Biochemist: The target is the bacterial ribosome assembly RNA-binding protein YhbY: MKSDQKKLLRAQAHALKPVVITGQAGLSEAVLNEINLALEHHELIKVRLNAADREARKEMSDRICTELKAELVQTLGHIAVIYRLNPEKH

The starting antibody Fv is: VH: EVQLVQSGAEVKKPGSSVKVSCKASGGIFSDLNFSWVRQAPGQGLEWMGVIYVFSGKPNYAQKFQGRVTITADESTSTAYMELSSLRSEDTAVYYCARKEEDDPGPPYWGQGTLVTVSS VL: NFMLTQPHSVSESPGKTVTISCTRSSGSIFYHTIQWYQQRPGSAPTTVIYEAKRRASGVPDRFSGSIDSSSNSASLTISGLKTEDEADYYCQSDDHLDFIEVFGGGTKLTVL

Co-folded model of the target and the binder:
Amino acid sequence: MKSDQKKLLRAQAHALKPVVITGQAGLSEAVLNEINLALEHHELIKVRLNAADREARKEMSDRICTELKAELVQTLGHIAVIYRLNPEKH
Amino acid sequence: EVQLVQSGAEVKKPGSSVKVSCKASGGIFSDLNFSWVRQAPGQGLEWMGVIYVFSGKPNYAQKFQGRVTITADESTSTAYMELSSLRSEDTAVYYCARKEEDDPGPPYWGQGTLVTVSS
Amino acid sequence: NFMLTQPHSVSESPGKTVTISCTRSSGSIFYHTIQWYQQRPGSAPTTVIYEAKRRASGVPDRFSGSIDSSSNSASLTISGLKTEDEADYYCQSDDHLDFIEVFGGGTKLTVL
């Protein structure tokens, strides 16, 4: 992702509400499926990462992006902003 | 190296405005947010508002809504806080603090700017 | 909007351990970032702990931070107290959805 595109996506994401909140169990298959569906519908979403520490939250965001072929746009504390283009919406 | 350098002390009359600057070095300016926090003599820290540089959107504490304006200038790597309709109760040291969004280290604080409001 | 409540003052002898609490009035403290700032008289605040548990560069390992979800509080613990630790300590939390920051009222630490 180019730096200019990332900056634009961050500006777009600023006012978004989170569409997915991870539970106490972290990244279950159900949560990953919920994130996948949210990316299909919205392309740019916020996910609240509920984990024990910063390292665990980083592992969650990395796993989300790797498994769902998504890109991390930004991290704001416990919030990850992620993006995946859905060509069928354009 | 991270540095925040604020503008110098100011003496203002009631009813006037003050604009304090906070020049940042180190890091990528568009990745930063800047908070403004004041401290009246003998008092604690009071949050005034924040600006996220990437969006250019500020958010203000309710107490200051309508009197405070926070801006950021990417060309000079400088954040600003302007407080209008000054009263003696606005006498305080005004701090800027910066935080990094994507790979955060600790918040860094400016040295503070004393604003004295007196007649 | 929420409040962060700290004790007004704490004191302890050199070499001992002190814990300063920071209790969040509503919403889970676990979901938000927590910072601890040290402020010596006449000086700007400096960061000692960020993201609840991480020490800022140059901060001794006798400073530590923790979260207790059951009491909805964060704590700053300073072991092996030294007279140089005498300062005001503030907790602070960010709400990154509403873009609000809240400071605790501050705690004066006296080392006797």
């Amino acid at each position: 992702m180019k730096s200019d595109q990332k900056k634009l996506l961050r500006a777009q994401a600023h006012a978004l509400k989170p569409v997915v909140i991870t539970g106490q169990a972290g990244l279950s298959e159900a949560v990953l499926n919920e994130i996948n569906l949210a990316l299909e519908h919205h392309e740019l979403i916020k996910v609240r990462l509920n984990a024990a520490d910063r390292e665990a939250r980083k592992e969650m965001s990395d796993r989300i992006c790797t498994e769902l072929k998504a890109e991390l746009v930004q991290t704001l504390g416990h919030i990850a902003v992620i993006y995946r283009l859905n060509p069928e919406k354009h | 190296e991270v540095q925040l350098v604020q503008s110098g002390a100011e003496v203002k009359k009631p009813g006037s405005s003050v604009k304090v600057s906070c020049k940042a070095s180190g890091g990528i300016f568009s990745d930063l947010n800047f908070s403004w926090v004041r401290q009246a003599p003998g008092q604690g820290l009071e949050w005034m508002g924040v600006i996220y540089v990437f969006s250019g959107k500020p958010n203000y504490a309710q107490k200051f809504q309508g009197r405070v304006t926070i801006t950021a200038d990417e060309s000079t790597s400088t954040a600003y806080m302007e407080l209008s309709s000054l009263r003696s109760e606005d006498t305080a040291v005004y701090y800027c603090a910066r935080k990094e969004e994507d790979d955060p280290g600790p918040p860094y604080w400016g040295q503070g700017t004393l604003v004295t409001v007196s007649s | 909007n929420f409040m962060l409540t700290q004790p007004h003052s704490v004191s302890e002898s050199p070499g001992k351990t002190v814990t300063i609490s920071c209790t969040r009035s509503s919403g889970s403290i676990f979901y938000h970032t927590i910072q601890w700032y040290q402020q010596r008289p006449g000086s700007a605040p400096t960061t000692v702990i960020y993201e609840a548990k991480r020490r800022a560069s140059g901060v001794p390992d006798r400073f530590s931070g923790s979260i207790d979800s059951s009491s909805n509080s964060a704590s700053l613990t300073i072991s092996g107290l030294k007279t140089e630790d005498e300062a005001d300590y503030y907790c602070q939390s960010d709400d990154h959805l509403d873009f609000i920051e809240v400071f605790g009222g501050g705690t004066k630490l006296t080392v006797l």

Where do they meet?

Structural biologist: On a basic surface, where the target's K6, R10, R48, R54 and K58 accompany H14 and a stretch from Q74 to I79. Antibody residues are marked heavy or light, the rest are the target's, and each chain is numbered sequentially. Every structure and effect on binding here is computed, not measured.

Biochemist: What do light E51Y and D98Y do together?

Structural biologist: Light E51 forms a salt bridge with target R54, while light D98 only grazes K17. The edits bring a large predicted loss, with no reliable placement of the antibody. Breaking the bridge may matter, but neither edit is isolated.

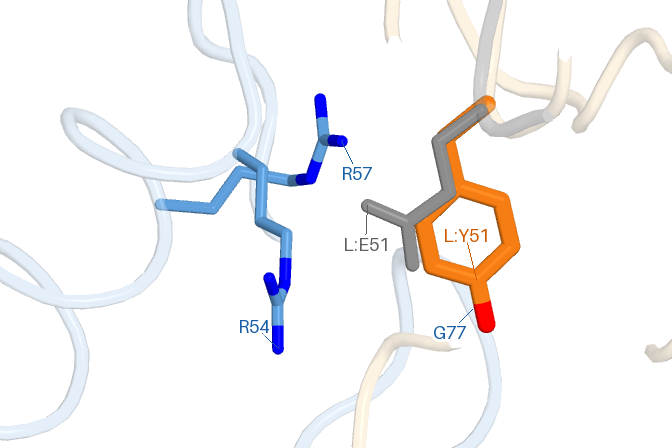
Light E51Y is overlaid on the parent pose near target R54, R57 and G77, with the old side chain gray, the new orange and the target's residues blue. In every panel, a dashed line is a polar contact in that particular model; some don't hold up in repeat predictions, and the text doesn't count them.

Biochemist: And light R54H with F99S?

Structural biologist: Light R54 pairs with E55, despite lying against the target's own R54, and light F99 rests on H14. This candidate is a far poorer predicted binder, of uncertain orientation. Losing the charge pair or aromatic packing may outweigh any relief from repulsion.

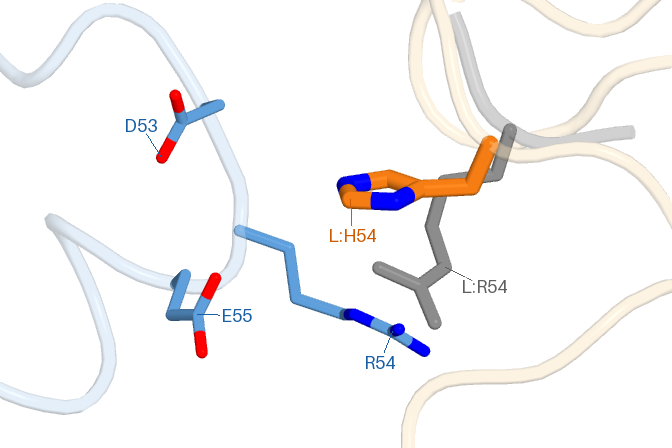
Light R54H appears beside target D53, R54 and E55.

Biochemist: What about heavy S55N alone?

Structural biologist: That CDR-H2 serine hydrogen-bonds to H14. The modelled interaction gets weaker. Asparagine touches A11 and H14 without that bond, and heavy D31 loses its bridge to R10. New hydrogen bonds from CDR-H3 to Q74 and T75 apparently don't compensate.

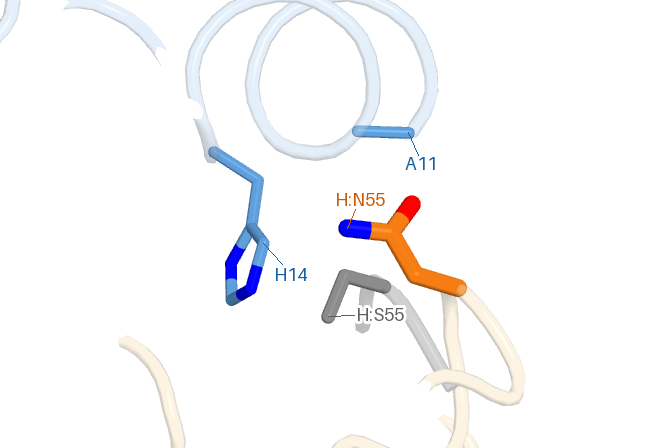
Heavy S55N is shown with target A11 and H14.

Biochemist: How does heavy D102Y fare?

Structural biologist: This CDR-H3 aspartate bridges to R10, lies against Q74 and hydrogen-bonds to the T75 backbone. Tyrosine is expected to reduce affinity sharply. No dependable pose emerges, but a bulky, neutral ring probably cannot replace a compact carboxylate there.

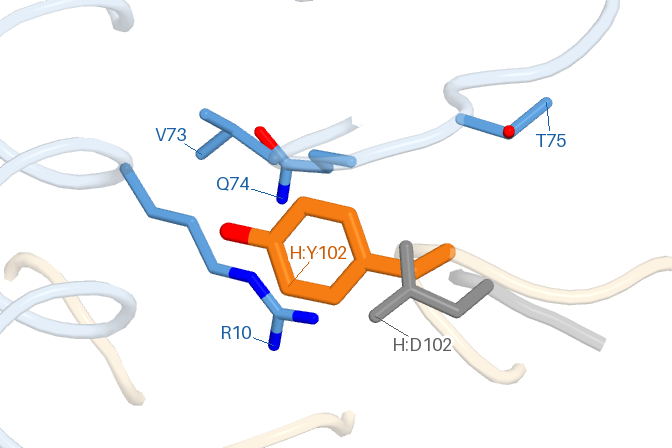
Heavy D102Y is overlaid on the parent pose near target R10, Q74 and T75.

Biochemist: Suppose heavy F54Y comes with light L97V?

Structural biologist: Heavy F54 contacts R10, H14 and Q74, while light L97 covers P18 and I79. The predicted loss is large and the geometry unresolved, so contacts cannot say whether the added hydroxyl, the shorter side chain or both are responsible.

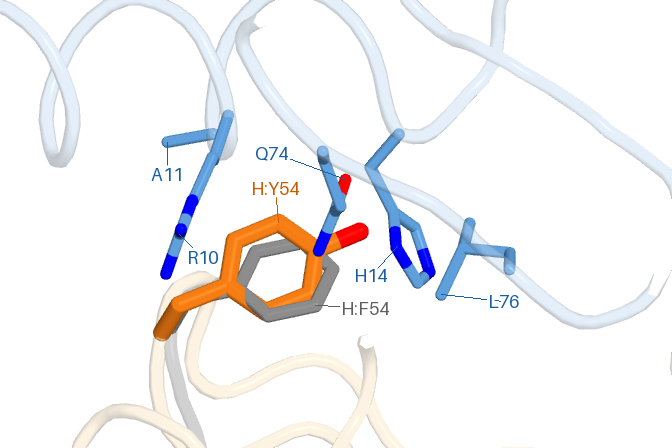
Heavy F54Y is overlaid on the parent pose near target R10, H14 and Q74.

Biochemist: And heavy F54D with S55H?

Structural biologist: Both original residues touch H14, the serine through a hydrogen bond. The modelled interaction gets much weaker, with no trustworthy arrangement. Removing a ring while enlarging its neighbour may spoil the fit against that helix, even with an acid added near R10.

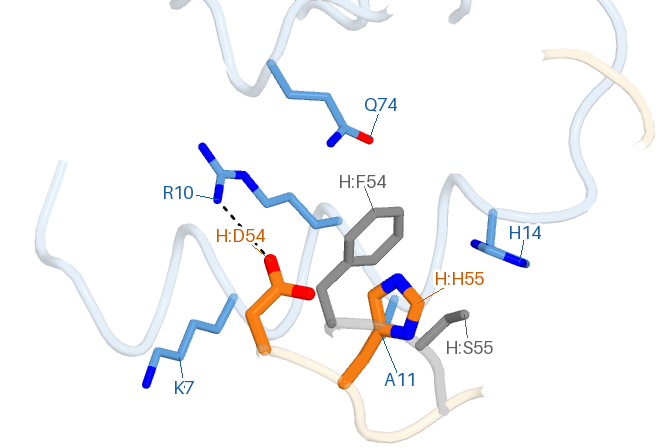
Heavy F54D and S55H appear with target R10, A11, H14 and Q74.

Biochemist: What happens with heavy D31Q and light L97V?

Structural biologist: Heavy D31 pairs with R10, and light L97 makes nonpolar contact with P18 and I79. This is a much poorer predicted binder, whose position is uncertain. Lost charge or reduced packing could each contribute.

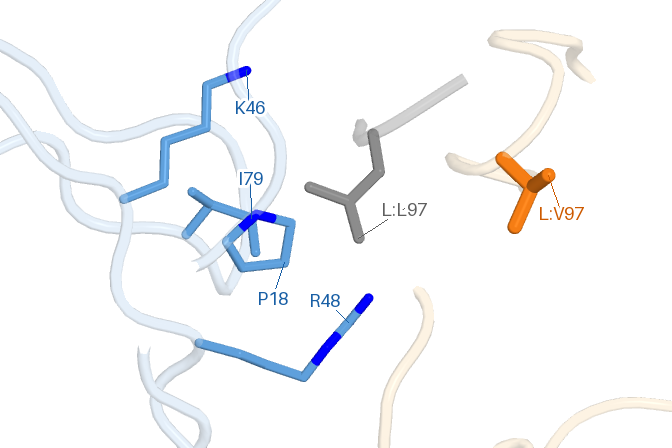
Light L97V is overlaid on the parent pose near target P18, R48 and I79.

Biochemist: How about heavy Y52F and E101P with light R54K?

Structural biologist: Heavy Y52 leans on H14, heavy E101 touches L76, and light R54 bridges to E55. Together the edits are expected to reduce affinity greatly. Proline might distort CDR-H3, but without a credible pose or separate variants, that is conjecture.

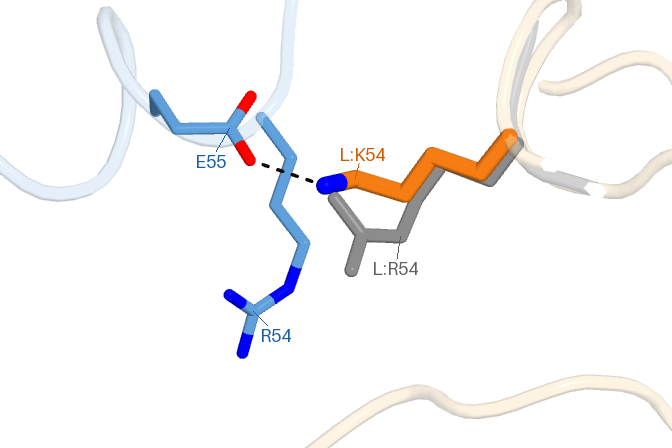
Light R54K is drawn beside target R54 and E55.

Biochemist: And heavy D31Y and S55G with light F99M?

Structural biologist: Heavy D31 engages R10, while heavy S55 and light F99 both meet H14. A large predicted loss follows, with no settled placement. The edits may remove support at both target residues at once.

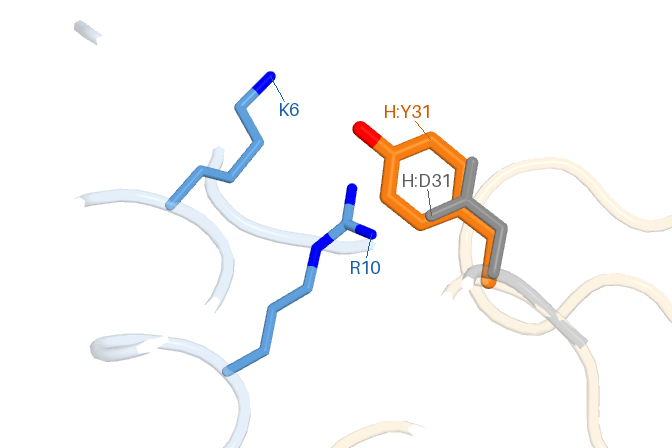
Heavy D31Y is overlaid on the parent pose near target K6 and R10.

Biochemist: What does light L97E do?

Structural biologist: The leucine, in CDR-L3, sits against P18 and I79. Glutamate gives a large predicted gain, and this becomes the parent sequence. It still touches P18, hydrogen-bonds to K17 through its backbone and forms a salt bridge with R48, the likeliest source of the benefit. Elsewhere, heavy D103 switches its bridge from target R54 to K58, and heavy S55 loses its hydrogen bond to H14.

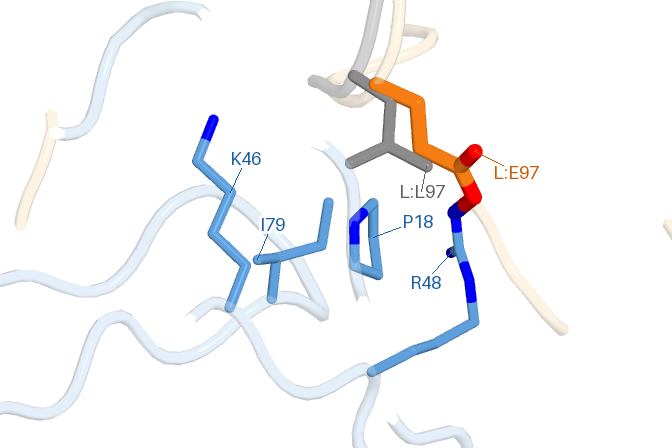
Light L97E appears among target P18, K46, R48 and I79.

Biochemist: What about heavy F54Y with light Y31D and H32D?

Structural biologist: Heavy F54 now rests on R10 and A11. In CDR-L1, light Y31 lies against R48 and N50, and light H32 skims R48 and H78. The modelled interaction gets stronger, so all three edits join the parent sequence. Heavy Y54 extends its packing to H14 and Q74 and hydrogen-bonds to H14. Light D31 gives up the ring's packing but keeps backbone bonds to R48 and H78, while light D32 bridges to R48. The hydroxyl and added negative charge both plausibly help, though their shares can't be separated.

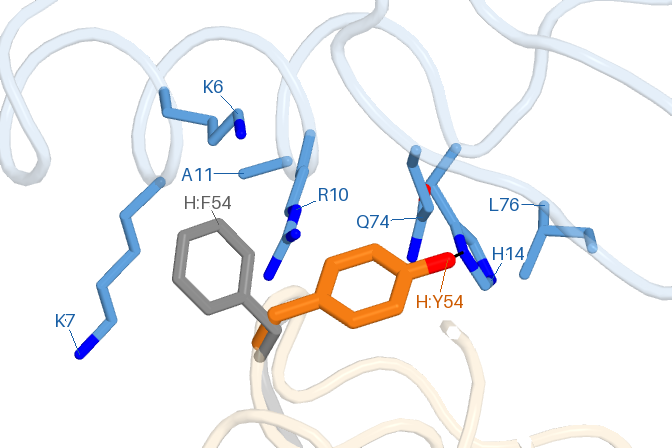
Heavy F54Y is shown with target R10, A11, H14 and Q74.

Biochemist: And light E97V on that parent sequence?

Structural biologist: The glutamate contacts K17 and P18 and pairs with R48. Predicted binding is essentially unchanged, so the parent sequence stays. Valine keeps the K17 backbone bond and P18 contact but loses R48. Perhaps light D32 now supplies enough charge there.

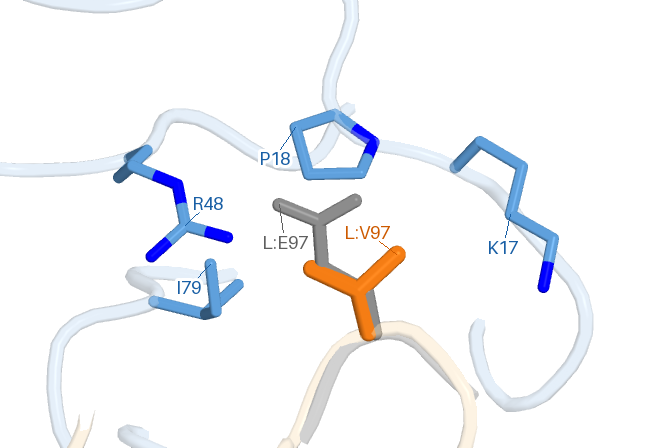
Light E97V appears beside target K17, P18, R48 and I79.

Biochemist: What if heavy N33I accompanies light E97V?

Structural biologist: Heavy N33, in CDR-H1, has no consistent target contact, and light E97 still bridges to R48. The pair is expected to enhance affinity, and both edits are carried forward. Light V97 keeps the K17 bond and covers P18 and I79. Heavy I33 merely brushes L76, but heavy Y52 now reaches L76 in place of heavy E101, which bridges to K6, and heavy S30 hydrogen-bonds to R10. Since valine alone is neutral, isoleucine probably makes the difference, perhaps by adjusting nearby loops.

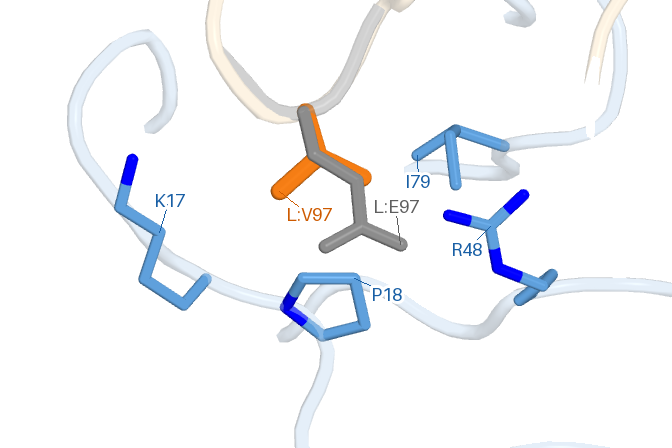
Light E97V is drawn in this candidate with target K17, P18, R48 and I79.

Biochemist: How does heavy E101S fare with light T33L and F99S?

Structural biologist: Heavy E101 now bridges to K6 and R10 and hydrogen-bonds to Q74. Light T33 hardly reaches G77 and H78, and light F99 rests on H14. The candidate is a poorer predicted binder. Heavy S101 touches Q74 and L76 without the bridges, light S99 nearly loses H14, and heavy Y54 no longer hydrogen-bonds to H14. That seems to outweigh light L33 settling against G77 and H78, and new bridges from heavy E74 to K7 and heavy D102 to R10.

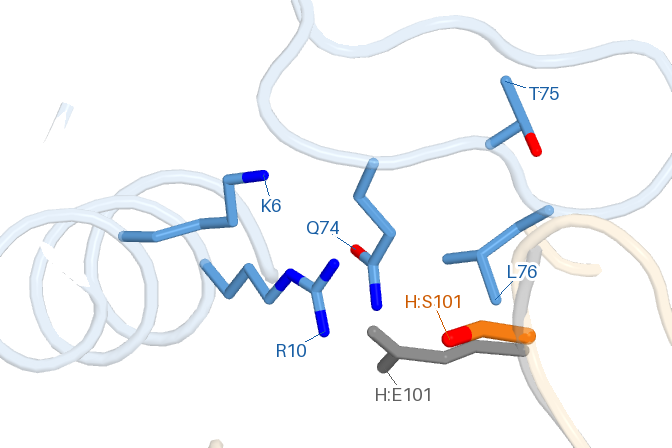
Heavy E101S appears with target K6, R10, Q74 and L76.

Biochemist: And heavy Y52E with light R54K?

Structural biologist: Heavy Y52 spans H14 and L76, while light R54 pairs with E55. The predicted loss is large, and no reliable complex emerges. Glutamate may be a poor substitute for the ring, or lysine may reach E55 less well.

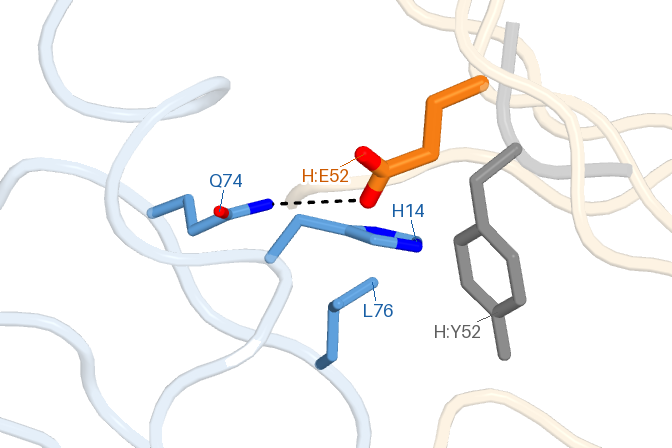
Heavy Y52E is shown near target H14, Q74 and L76.

Biochemist: Which candidate ranks best overall?

Structural biologist: The one carrying heavy N33I and F54Y with light Y31D, H32D and L97V, a far better predicted binder than the start: VH: EVQLVQSGAEVKKPGSSVKVSCKASGGIFSDLIFSWVRQAPGQGLEWMGVIYVYSGKPNYAQKFQGRVTITADESTSTAYMELSSLRSEDTAVYYCARKEEDDPGPPYWGQGTLVTVSS VL: NFMLTQPHSVSESPGKTVTISCTRSSGSIFDDTIQWYQQRPGSAPTTVIYEAKRRASGVPDRFSGSIDSSSNSASLTISGLKTEDEADYYCQSDDHVDFIEVFGGGTKLTVL

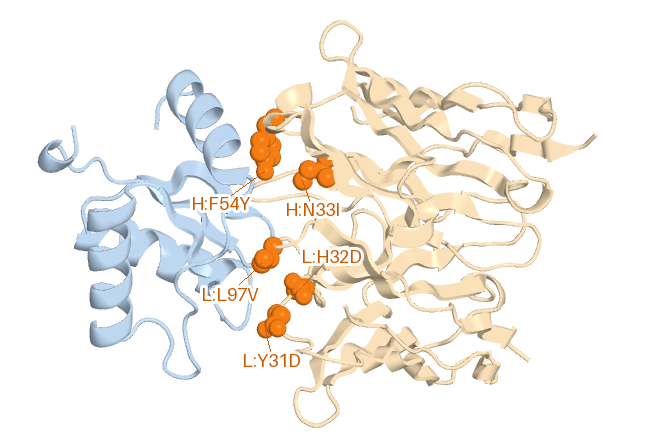
The whole final complex shows the target in pale blue, the antibody in pale orange and side chains differing from the start as orange spheres.

Biochemist: So what does this target want from a binder?

Structural biologist: The predictions favor acids facing its basic residues: heavy D31, E101 and D102 around K6 and R10, heavy D103 at K58, and light E51 at target R54. They also favor an acid for R48, from light position 97 or 32. With light D32 present, valine at light 97 can cover P18 and I79.

Around H14 and L76 they favor aromatic packing from heavy Y52, heavy Y54 and light F99, with nonpolar heavy I33 nearby. They argue against tyrosine at heavy 102 and asparagine at heavy 55. Less certainly, because those edits come in combinations, they disfavor replacing light R54 opposite E55, or trading the rings around H14 for acidic or small side chains, however basic the surrounding surface.